Researcher: What surface does this nanobody cover on its target, a bacterial HicB family antitoxin?

Target: MNTMTLDGFTAIITYDPDKDWFRGVIQGLNGTADFHGRSPEELRREFKASLDFFRAMCEKHGRPVRKPASGKFMVLMSPELHELAATAAQAEGTSLNALVERAIRHELSGH

Starting nanobody: QVQLVETGGGLVQAGGSLRLSCAASGNNFRDLAFGWYRQAPGKQRELVAAILSSGSTFYADSVQGRFTISRDNAKNAVYLQMNSLTPEDTAVYFCNAIGTRGKDISKAKEYWGQGTQVTVSS

The two are predicted to dock like this:
């Protein structure tokens, strides 16, 4: 997967065969923004222009730039892993939710 | 100064389409970024779509894949094609313009149209 980063935002870069150029789509915004270019230098410039515009408009109108996460999501896992995790949480005197959150924090902080 | 006039609003059944137009008069159309905003009764005005002078676009999640913004520099016009409309799209739609060549877009002068009503019946 081809990506480009700027100011903590990631854009996914794909080739557009109809236009013979590359398209970037910025991830994590409160919406969808794109940009285009025929070289890495042009893509970075257009990425910055698109991101700067969106952030400025959000600031000007008092709106969040990033899509807020709800803090809720579904995780699908094997029944065996689910049972092991539930048992471990019980043994620790914590909830399965707390165990999962701790595991995710550990994975993100150690790497 | 820039003046903006929206047209193309109206009443449409759910699943239908409308095309909004924004005619811009004034100087330096090519240097402006344009946006379509909408405001439903009792709600804050929200950015629906934007198009920069470069042609780069932005879409709110609620309209992604259904709405398309475009600009025609020769006609000094901006368009919003709205497909697969739902009653939740009912609002007054405003055309907006802002200069993007300055260093501080947050302080740039914005220009607004008077708005056009879009009503989507179920």
């Amino acid at each position: 997967m081809n990506t480009m980063t700027l100011d903590g935002f990631t854009a996914i870069i794909t080739y557009d065969p109809d236009k013979d150029w590359f398209r970037g789509v910025i991830q994590g915004l409160n919406g969808t923004a794109d940009f285009h270019g025929r070289s890495p230098e042009e893509l970075r410039r257009e990425f910055k222009a698109s991101l700067d515009f969106f952030r400025a408009m959000c600031e000007k109108h008092g709106r969040p730039v990033r899509k807020p996460a709800s803090g809720k999501f579904m995780v699908l896992m094997s029944p065996e892993l689910h049972e092991l995790a539930a048992t471990a949480a019980q043994a620790e005197g914590t909830s399965l939710n707390a165990l999962v959150e701790r595991a995710i924090r550990h994975e993100l902080s150690g790497h | 100064q820039v003046q903006l006039v929206e047209t193309g609003g109206g009443l449409v059944q759910a699943g239908g389409s409308l095309r909004l137009s924004c005619a811009a008069s004034g100087n330096n159309f090519r240097d402006l970024a344009f946006g379509w905003y909408r405001q439903a009764p009792g709600k804050q005005r929200e950015l629906v779509a934007a198009i920069l002078s470069s042609g780069s676009t932005f879409y709110a999640d609620s309209v992604q894949g259904r709405f398309t913004i475009s600009r025609d520099n020769a006609k000094n016009a901006v368009y919003l094609q709205m497909n697969s409309l739902t009653p939740e799209d009912t609002a007054v739609y405003f055309c907006n313009a802002i200069g993007t060549r300055g260093k501080d877009i947050s302080k740039a002068k914005e220009y607004w149209g008077q708005g056009t009503q879009v009503t989507v019946s179920s």

Modeller: It covers a strand, T32 to H36, and one face of a helix, E46 to H61. Numbering is sequential along each chain, with no antibody scheme. All structures and binding effects here are computed predictions, not experimental findings. Each mutant edits the template, the best binder so far.

Researcher: Are T57D, F58M and I98F together expected to increase affinity?

Modeller: No, a large decrease is expected. M58 and F98 both reach the target's M57, but in CDR2, D57 loses two of threonine's hydrogen bonds to target D34 and puts a like charge beside it. Repulsion is a plausible cause, though no edit is isolated.

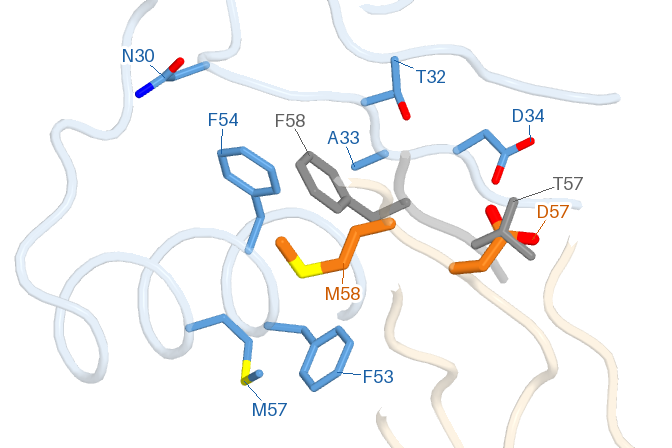
F58M and T57D near target D34, F53 and F54, with old side chains gray, new ones orange and target residues blue. Each close-up shows one of several predicted models, with close polar atoms joined by dashes; the text counts only contacts that most of the models share.

Researcher: Claim: the S54I, I98E, I105M mutant and the template bind about equally. True or false?

Modeller: False; it is predicted to bind far worse, with no reliable pose. Isoleucine cannot replace S54's hydrogen bond to target E46, and E98 puts a charge where isoleucine met target F53. I105, in CDR3, also rested on that ring.

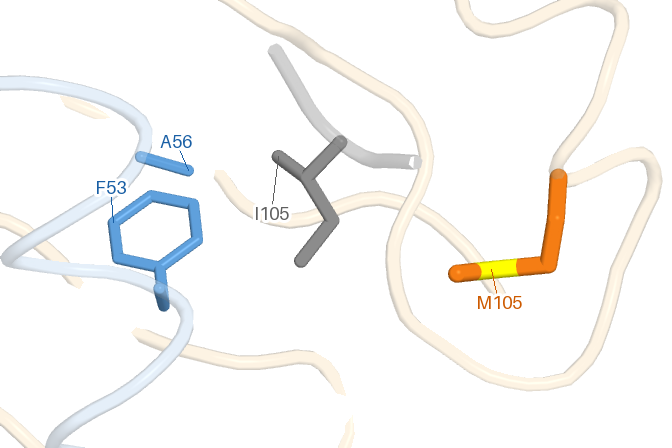
I105M beside target F53 and A56, laid onto the earlier design's pose.

Researcher: Is the L52M, K107E, E110D mutant a predicted improvement?

Modeller: No, a step backward. M52 keeps target F53 and adds target A49, and E107 lies against target K60. But D110 loses glutamate's contacts with target K60 and H61, perhaps because it is shorter.

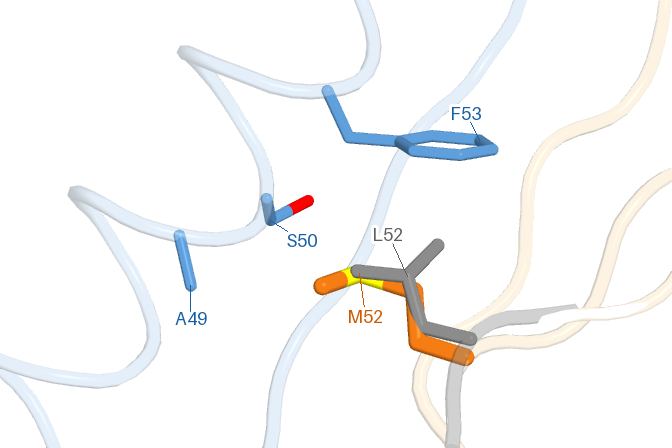
L52M beside target A49, S50 and F53.

Researcher: Would F58M, G99D and E110F help or hurt?

Modeller: They are predicted to help, so this becomes the template. Where F58 touched target G31 and F54, flexible M58 fits among target A33, S50, F53 and F54. F110 gives up the hydrogen bond to target H61 but adds target M57, while D99 makes no lasting contact. Better nonpolar packing may explain the gain, with the credit unassigned.

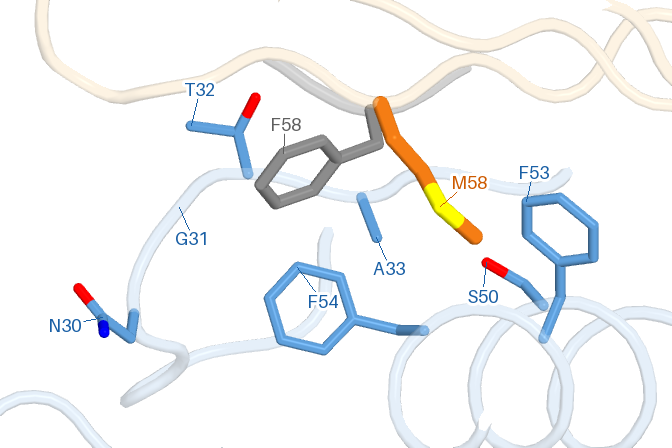
F58M among target A33, S50, F53 and F54.

Researcher: With A33L, A50F and Y59Q, does the binder become less sticky?

Modeller: Yes, much less sticky in the model. Q59 keeps its backbone bonds to target T32. L33 and F50 still touch target F53, as the alanines did, but binder T100 loses it, so the added bulk may disturb the fit.

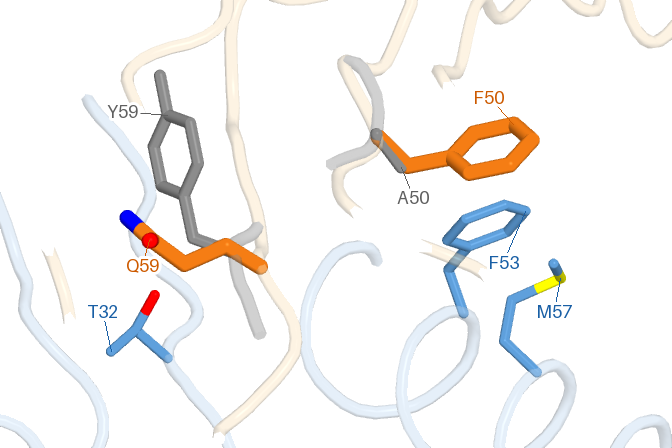
Y59Q and A50F near target T32, F53 and M57.

Researcher: Do A33S, S56E and I105M make the association less stable?

Modeller: Yes, far less stable by prediction, and the pose is uncertain. Binder A33 and I105 both touched target F53. S56 bonded to the backbone of target D34, whose charge might repel a glutamate.

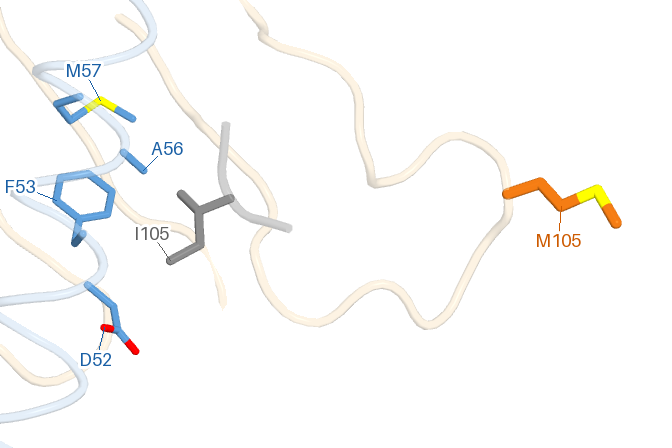
I105M near target D52, F53 and A56, laid onto the earlier design's pose.

Researcher: Should S54H, T57I and I105N raise affinity?

Modeller: No, a large drop is expected, without a dependable pose. They remove the hydroxyls near target E46 and D34 and turn a nonpolar contact with target F53 polar. Any of these could matter.

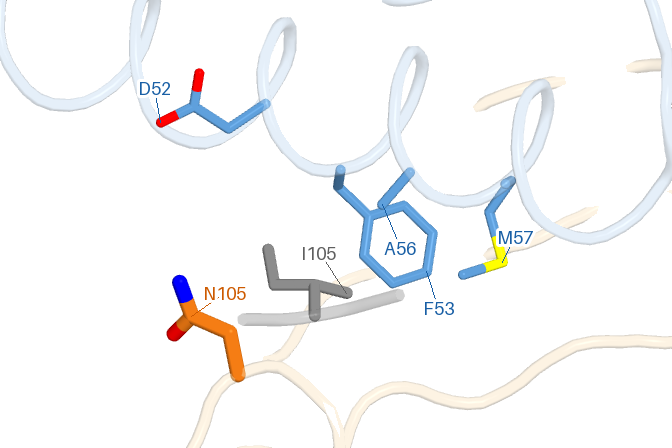
I105N near target F53 and A56, laid onto the earlier design's pose.

Researcher: True or false: L52Y, S56R and F110M leave binding about the same.

Modeller: False; modelled binding is far worse and no placement is convincing. Larger side chains might crowd CDR2 against target F53 and D34, and the ring that met target M57 and K60 is gone.

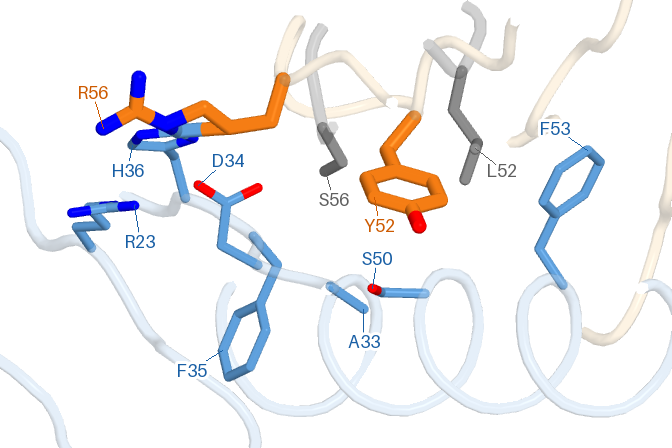
S56R and L52Y near target D34, F35 and F53.

Researcher: Does L52N alone improve on the template?

Modeller: No, it is a large predicted step backward. Asparagine still touches target F53, but binder T100 loses that ring and I105 loses target D52. In this setting, leucine may support the surrounding packing.

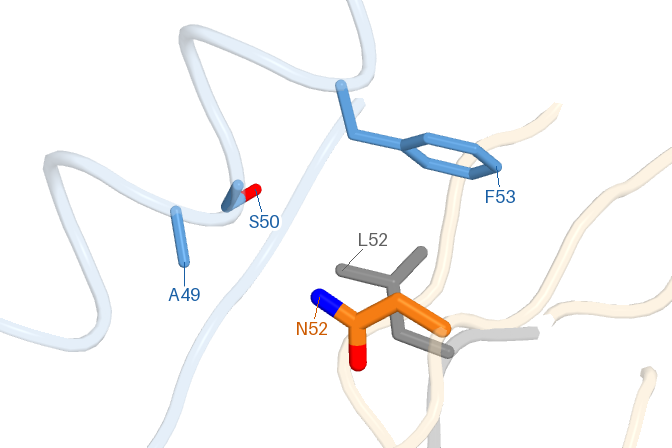
L52N beside target A49, S50 and F53.

Researcher: Would F110L help or hurt?

Modeller: Hurt, and badly, the model predicts. Leucine keeps target K60 but loses target M57, suggesting that the ring's reach matters here. Binder S106 and A108 regain the starting design's backbone bonds to K60, which apparently cannot compensate.

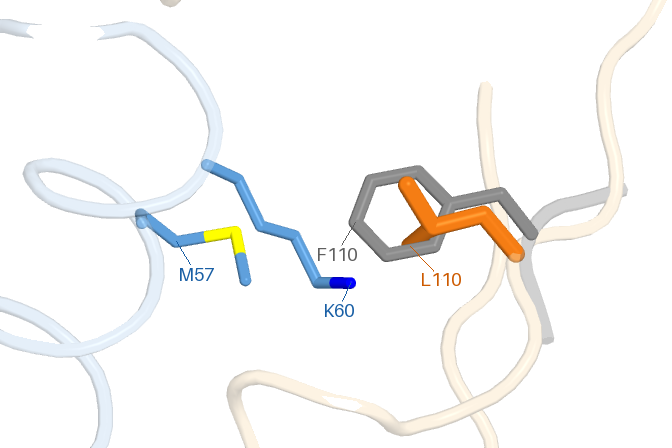
F110L beside target M57 and K60.

Researcher: Do T57K, T100S and I105Q make the binder less sticky?

Modeller: Yes, it is predicted to be less sticky. K57 keeps the backbone bonds to target D34 but forms no salt bridge. S100 lets go of target F53, and Q105 keeps F53 while losing target D52 and A56. Thinner coverage of the helix may be the cost.

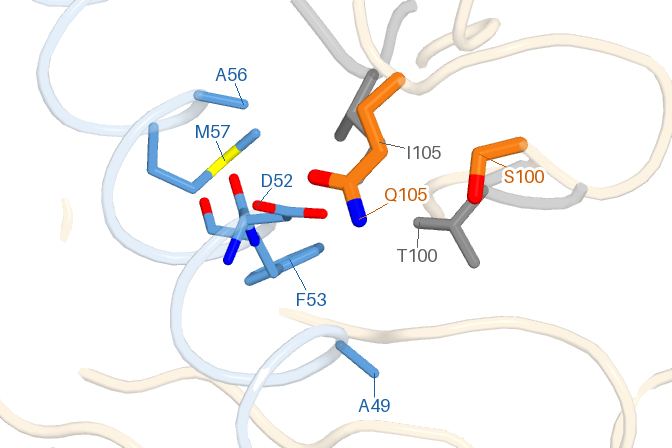
I105Q and T100S near target D52, F53 and A56.

Researcher: Does S56G destabilize the association?

Modeller: No, the computed association is more stable, and this becomes the template. Serine's hydrogen bond to the backbone of target D34 disappears, and glycine only grazes target D34 and F35. The contacts don't explain the gain; glycine may let CDR2 bend more comfortably.

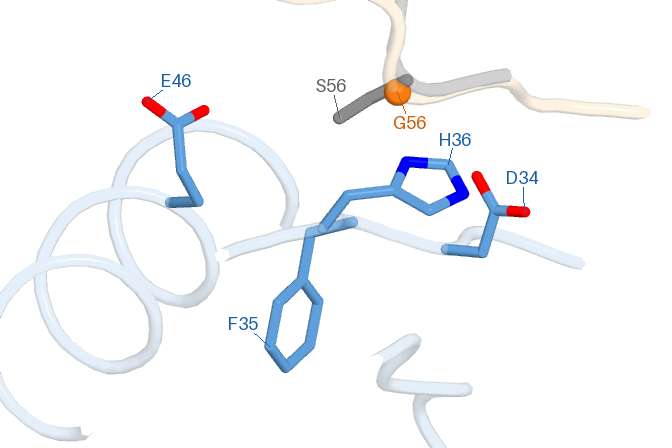
S56G near target D34, F35 and H36.

Researcher: Are L52N, I98V and I105R expected to increase affinity?

Modeller: No, a steep decrease is expected, with the pose unresolved. All three original residues touched target F53, and their replacements are polar, smaller and charged, respectively, which may erode its nonpolar surroundings.

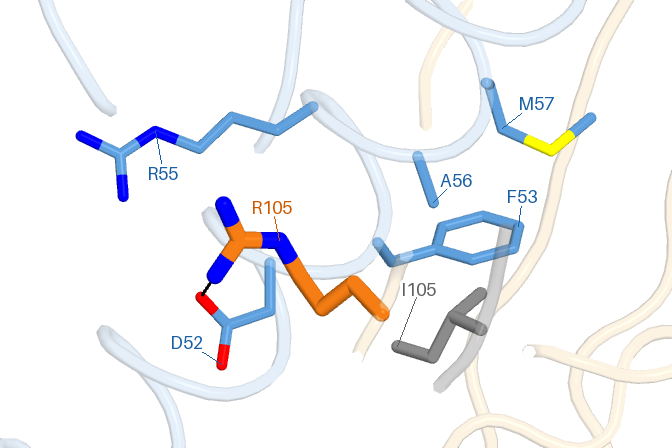
I105R near target D52, F53, R55 and A56.

Researcher: Claim: the A50E mutant binds about as well as the template.

Modeller: False; predicted binding is far worse. Glutamate still touches target F53, but binder L47 loses target M57 and I105 loses target D52. An acid probably fits poorly against this nonpolar patch.

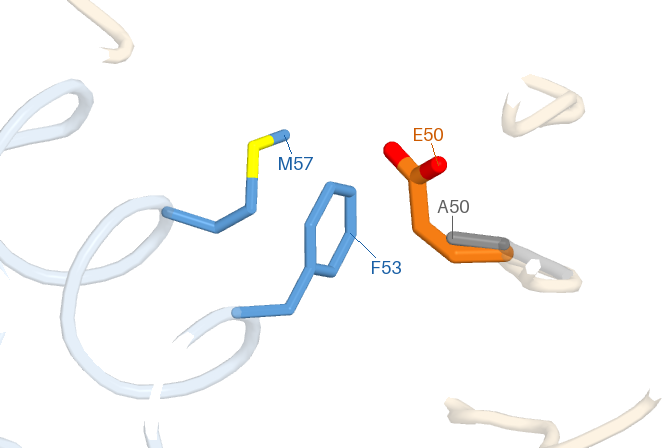
A50E beside target F53 and M57.

Researcher: Is the L52I, S54H, T57N mutant an improvement?

Modeller: No, it is predicted to be far worse and has no trustworthy pose. CDR2's contacts with target F53, E46 and D34 are all edited at once, so the cause is unclear.

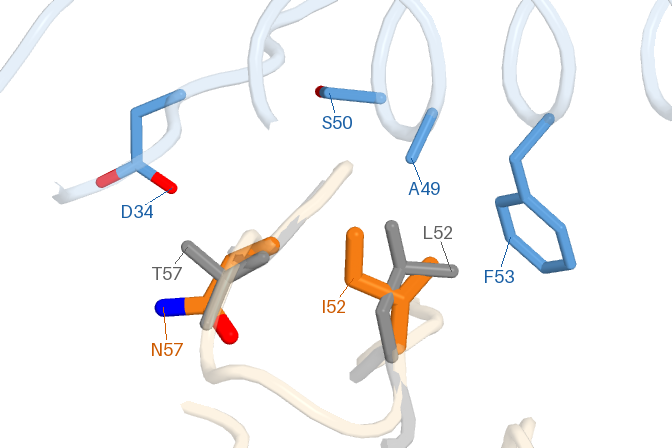
L52I and T57N near target D34, A49 and F53.

Researcher: Would L52S, S106P and F110E help or hurt?

Modeller: They are predicted to hurt greatly. E110 trades packing on target M57 for a salt bridge with target K60, and P106 rests on target E59, which serine only brushed. Small S52 still touches target F53, but binder I98 and T100 lose it, perhaps leaving the ring poorly covered.

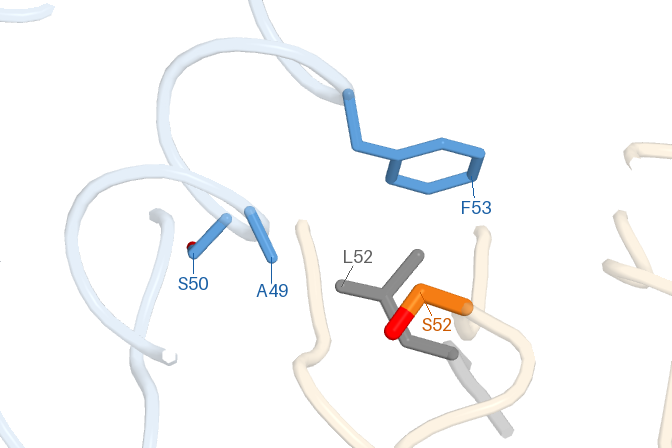
L52S beside target A49, S50 and F53.

Researcher: With T57G, S106P and F110E, is the binder less sticky?

Modeller: No, about equally sticky in the model, so the template stays. G57 loses threonine's side-chain bond to target D34 but keeps the backbone bonds, and E110 again pairs with target K60. I98 and T100 leave target F53 here too, so that alone cannot explain the previous loss. The difference lies in keeping L52, adding G57, or both.

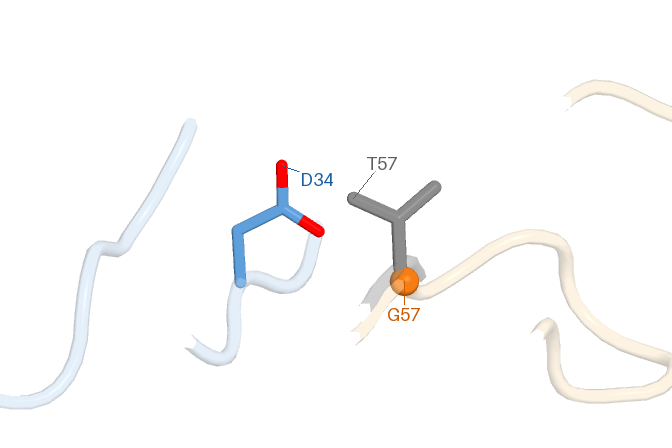
T57G beside target D34.

Researcher: Do L52N, T57G and F110E make the association less stable?

Modeller: No, it is predicted to become more stable, and this is the new template. N52 touches target F53, G57 keeps its backbone bonds to target D34, E110 pairs with target K60, and I98 shifts from F53 to target M57. L52N was very costly alone, so its effect seems to depend on context, possibly the glycines now at binder positions 56 and 57.

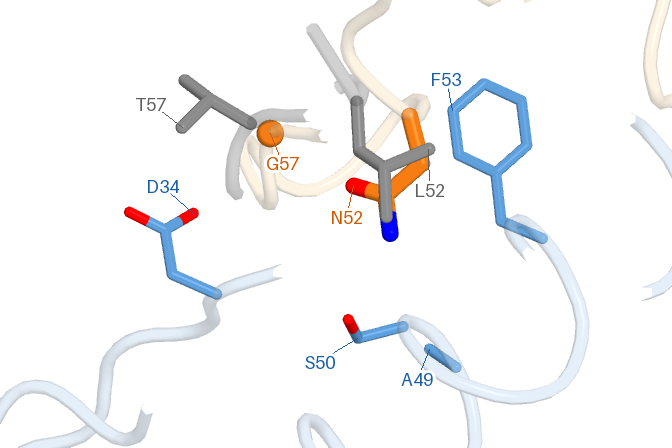
T57G and L52N near target D34, S50 and F53.

Researcher: Is S106P alone expected to increase affinity?

Modeller: No, essentially no change is expected, and the template keeps serine. Both residues lie against target E59 and K60, so proline's rigidity appears to add little.

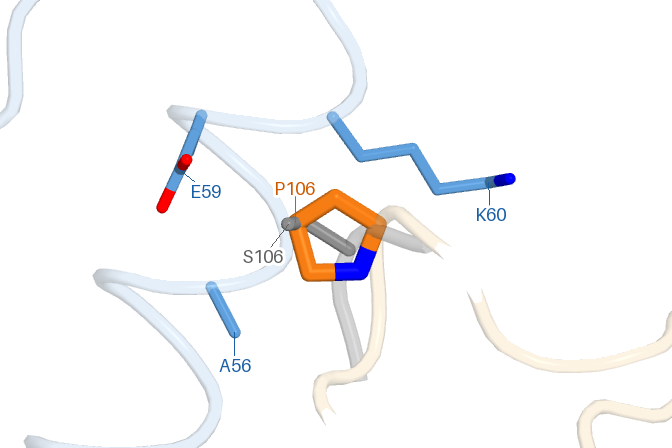
S106P beside target A56, E59 and K60.

Researcher: Which design is best overall, and what does this target want?

Modeller: The best carries L52N, S56G, T57G, F58M and G99D, with position 110 back at glutamate. It is predicted to bind far better than the start, with a confidently modelled interface.

Final nanobody: QVQLVETGGGLVQAGGSLRLSCAASGNNFRDLAFGWYRQAPGKQRELVAAINSSGGGMYADSVQGRFTISRDNAKNAVYLQMNSLTPEDTAVYFCNAIDTRGKDISKAKEYWGQGTQVTVSS

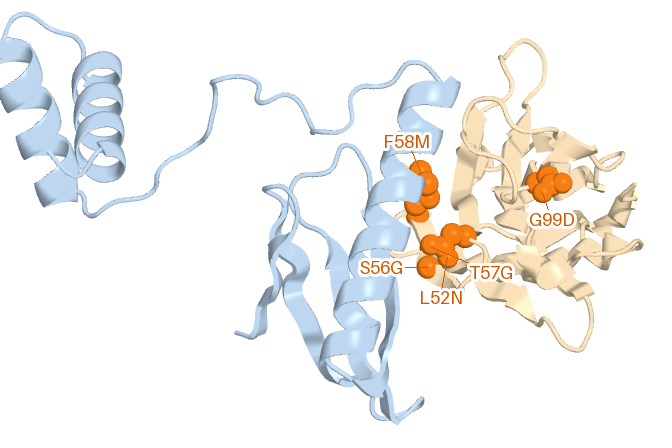
The final complex, with the target pale blue, the binder pale orange and side chains that differ from the start as orange spheres.

The predictions favor backbone pairing of binder positions 57 and 59 with target D34 and T32, with glycine at 56 and tolerated at 57. On the helix, they favor surrounding target F53 with the binder's small A33 and A50 and nonpolar M58 and I105, while L47 and I98 cover target M57. The evidence for most of these comes from combined edits. Binder position 52 takes leucine or, in the final setting, asparagine.

At the edges, the favored design keeps S54 bonded to target E46 and D61 paired with target K67. Position 110 suits either a glutamate that pairs with target K60 or a phenylalanine that also reaches target M57. The predictions argue against leucine at 110 and an acid at 50 and, less directly, against acids beside target D34, bulk at binder positions 33 and 50, and polar replacements for I105.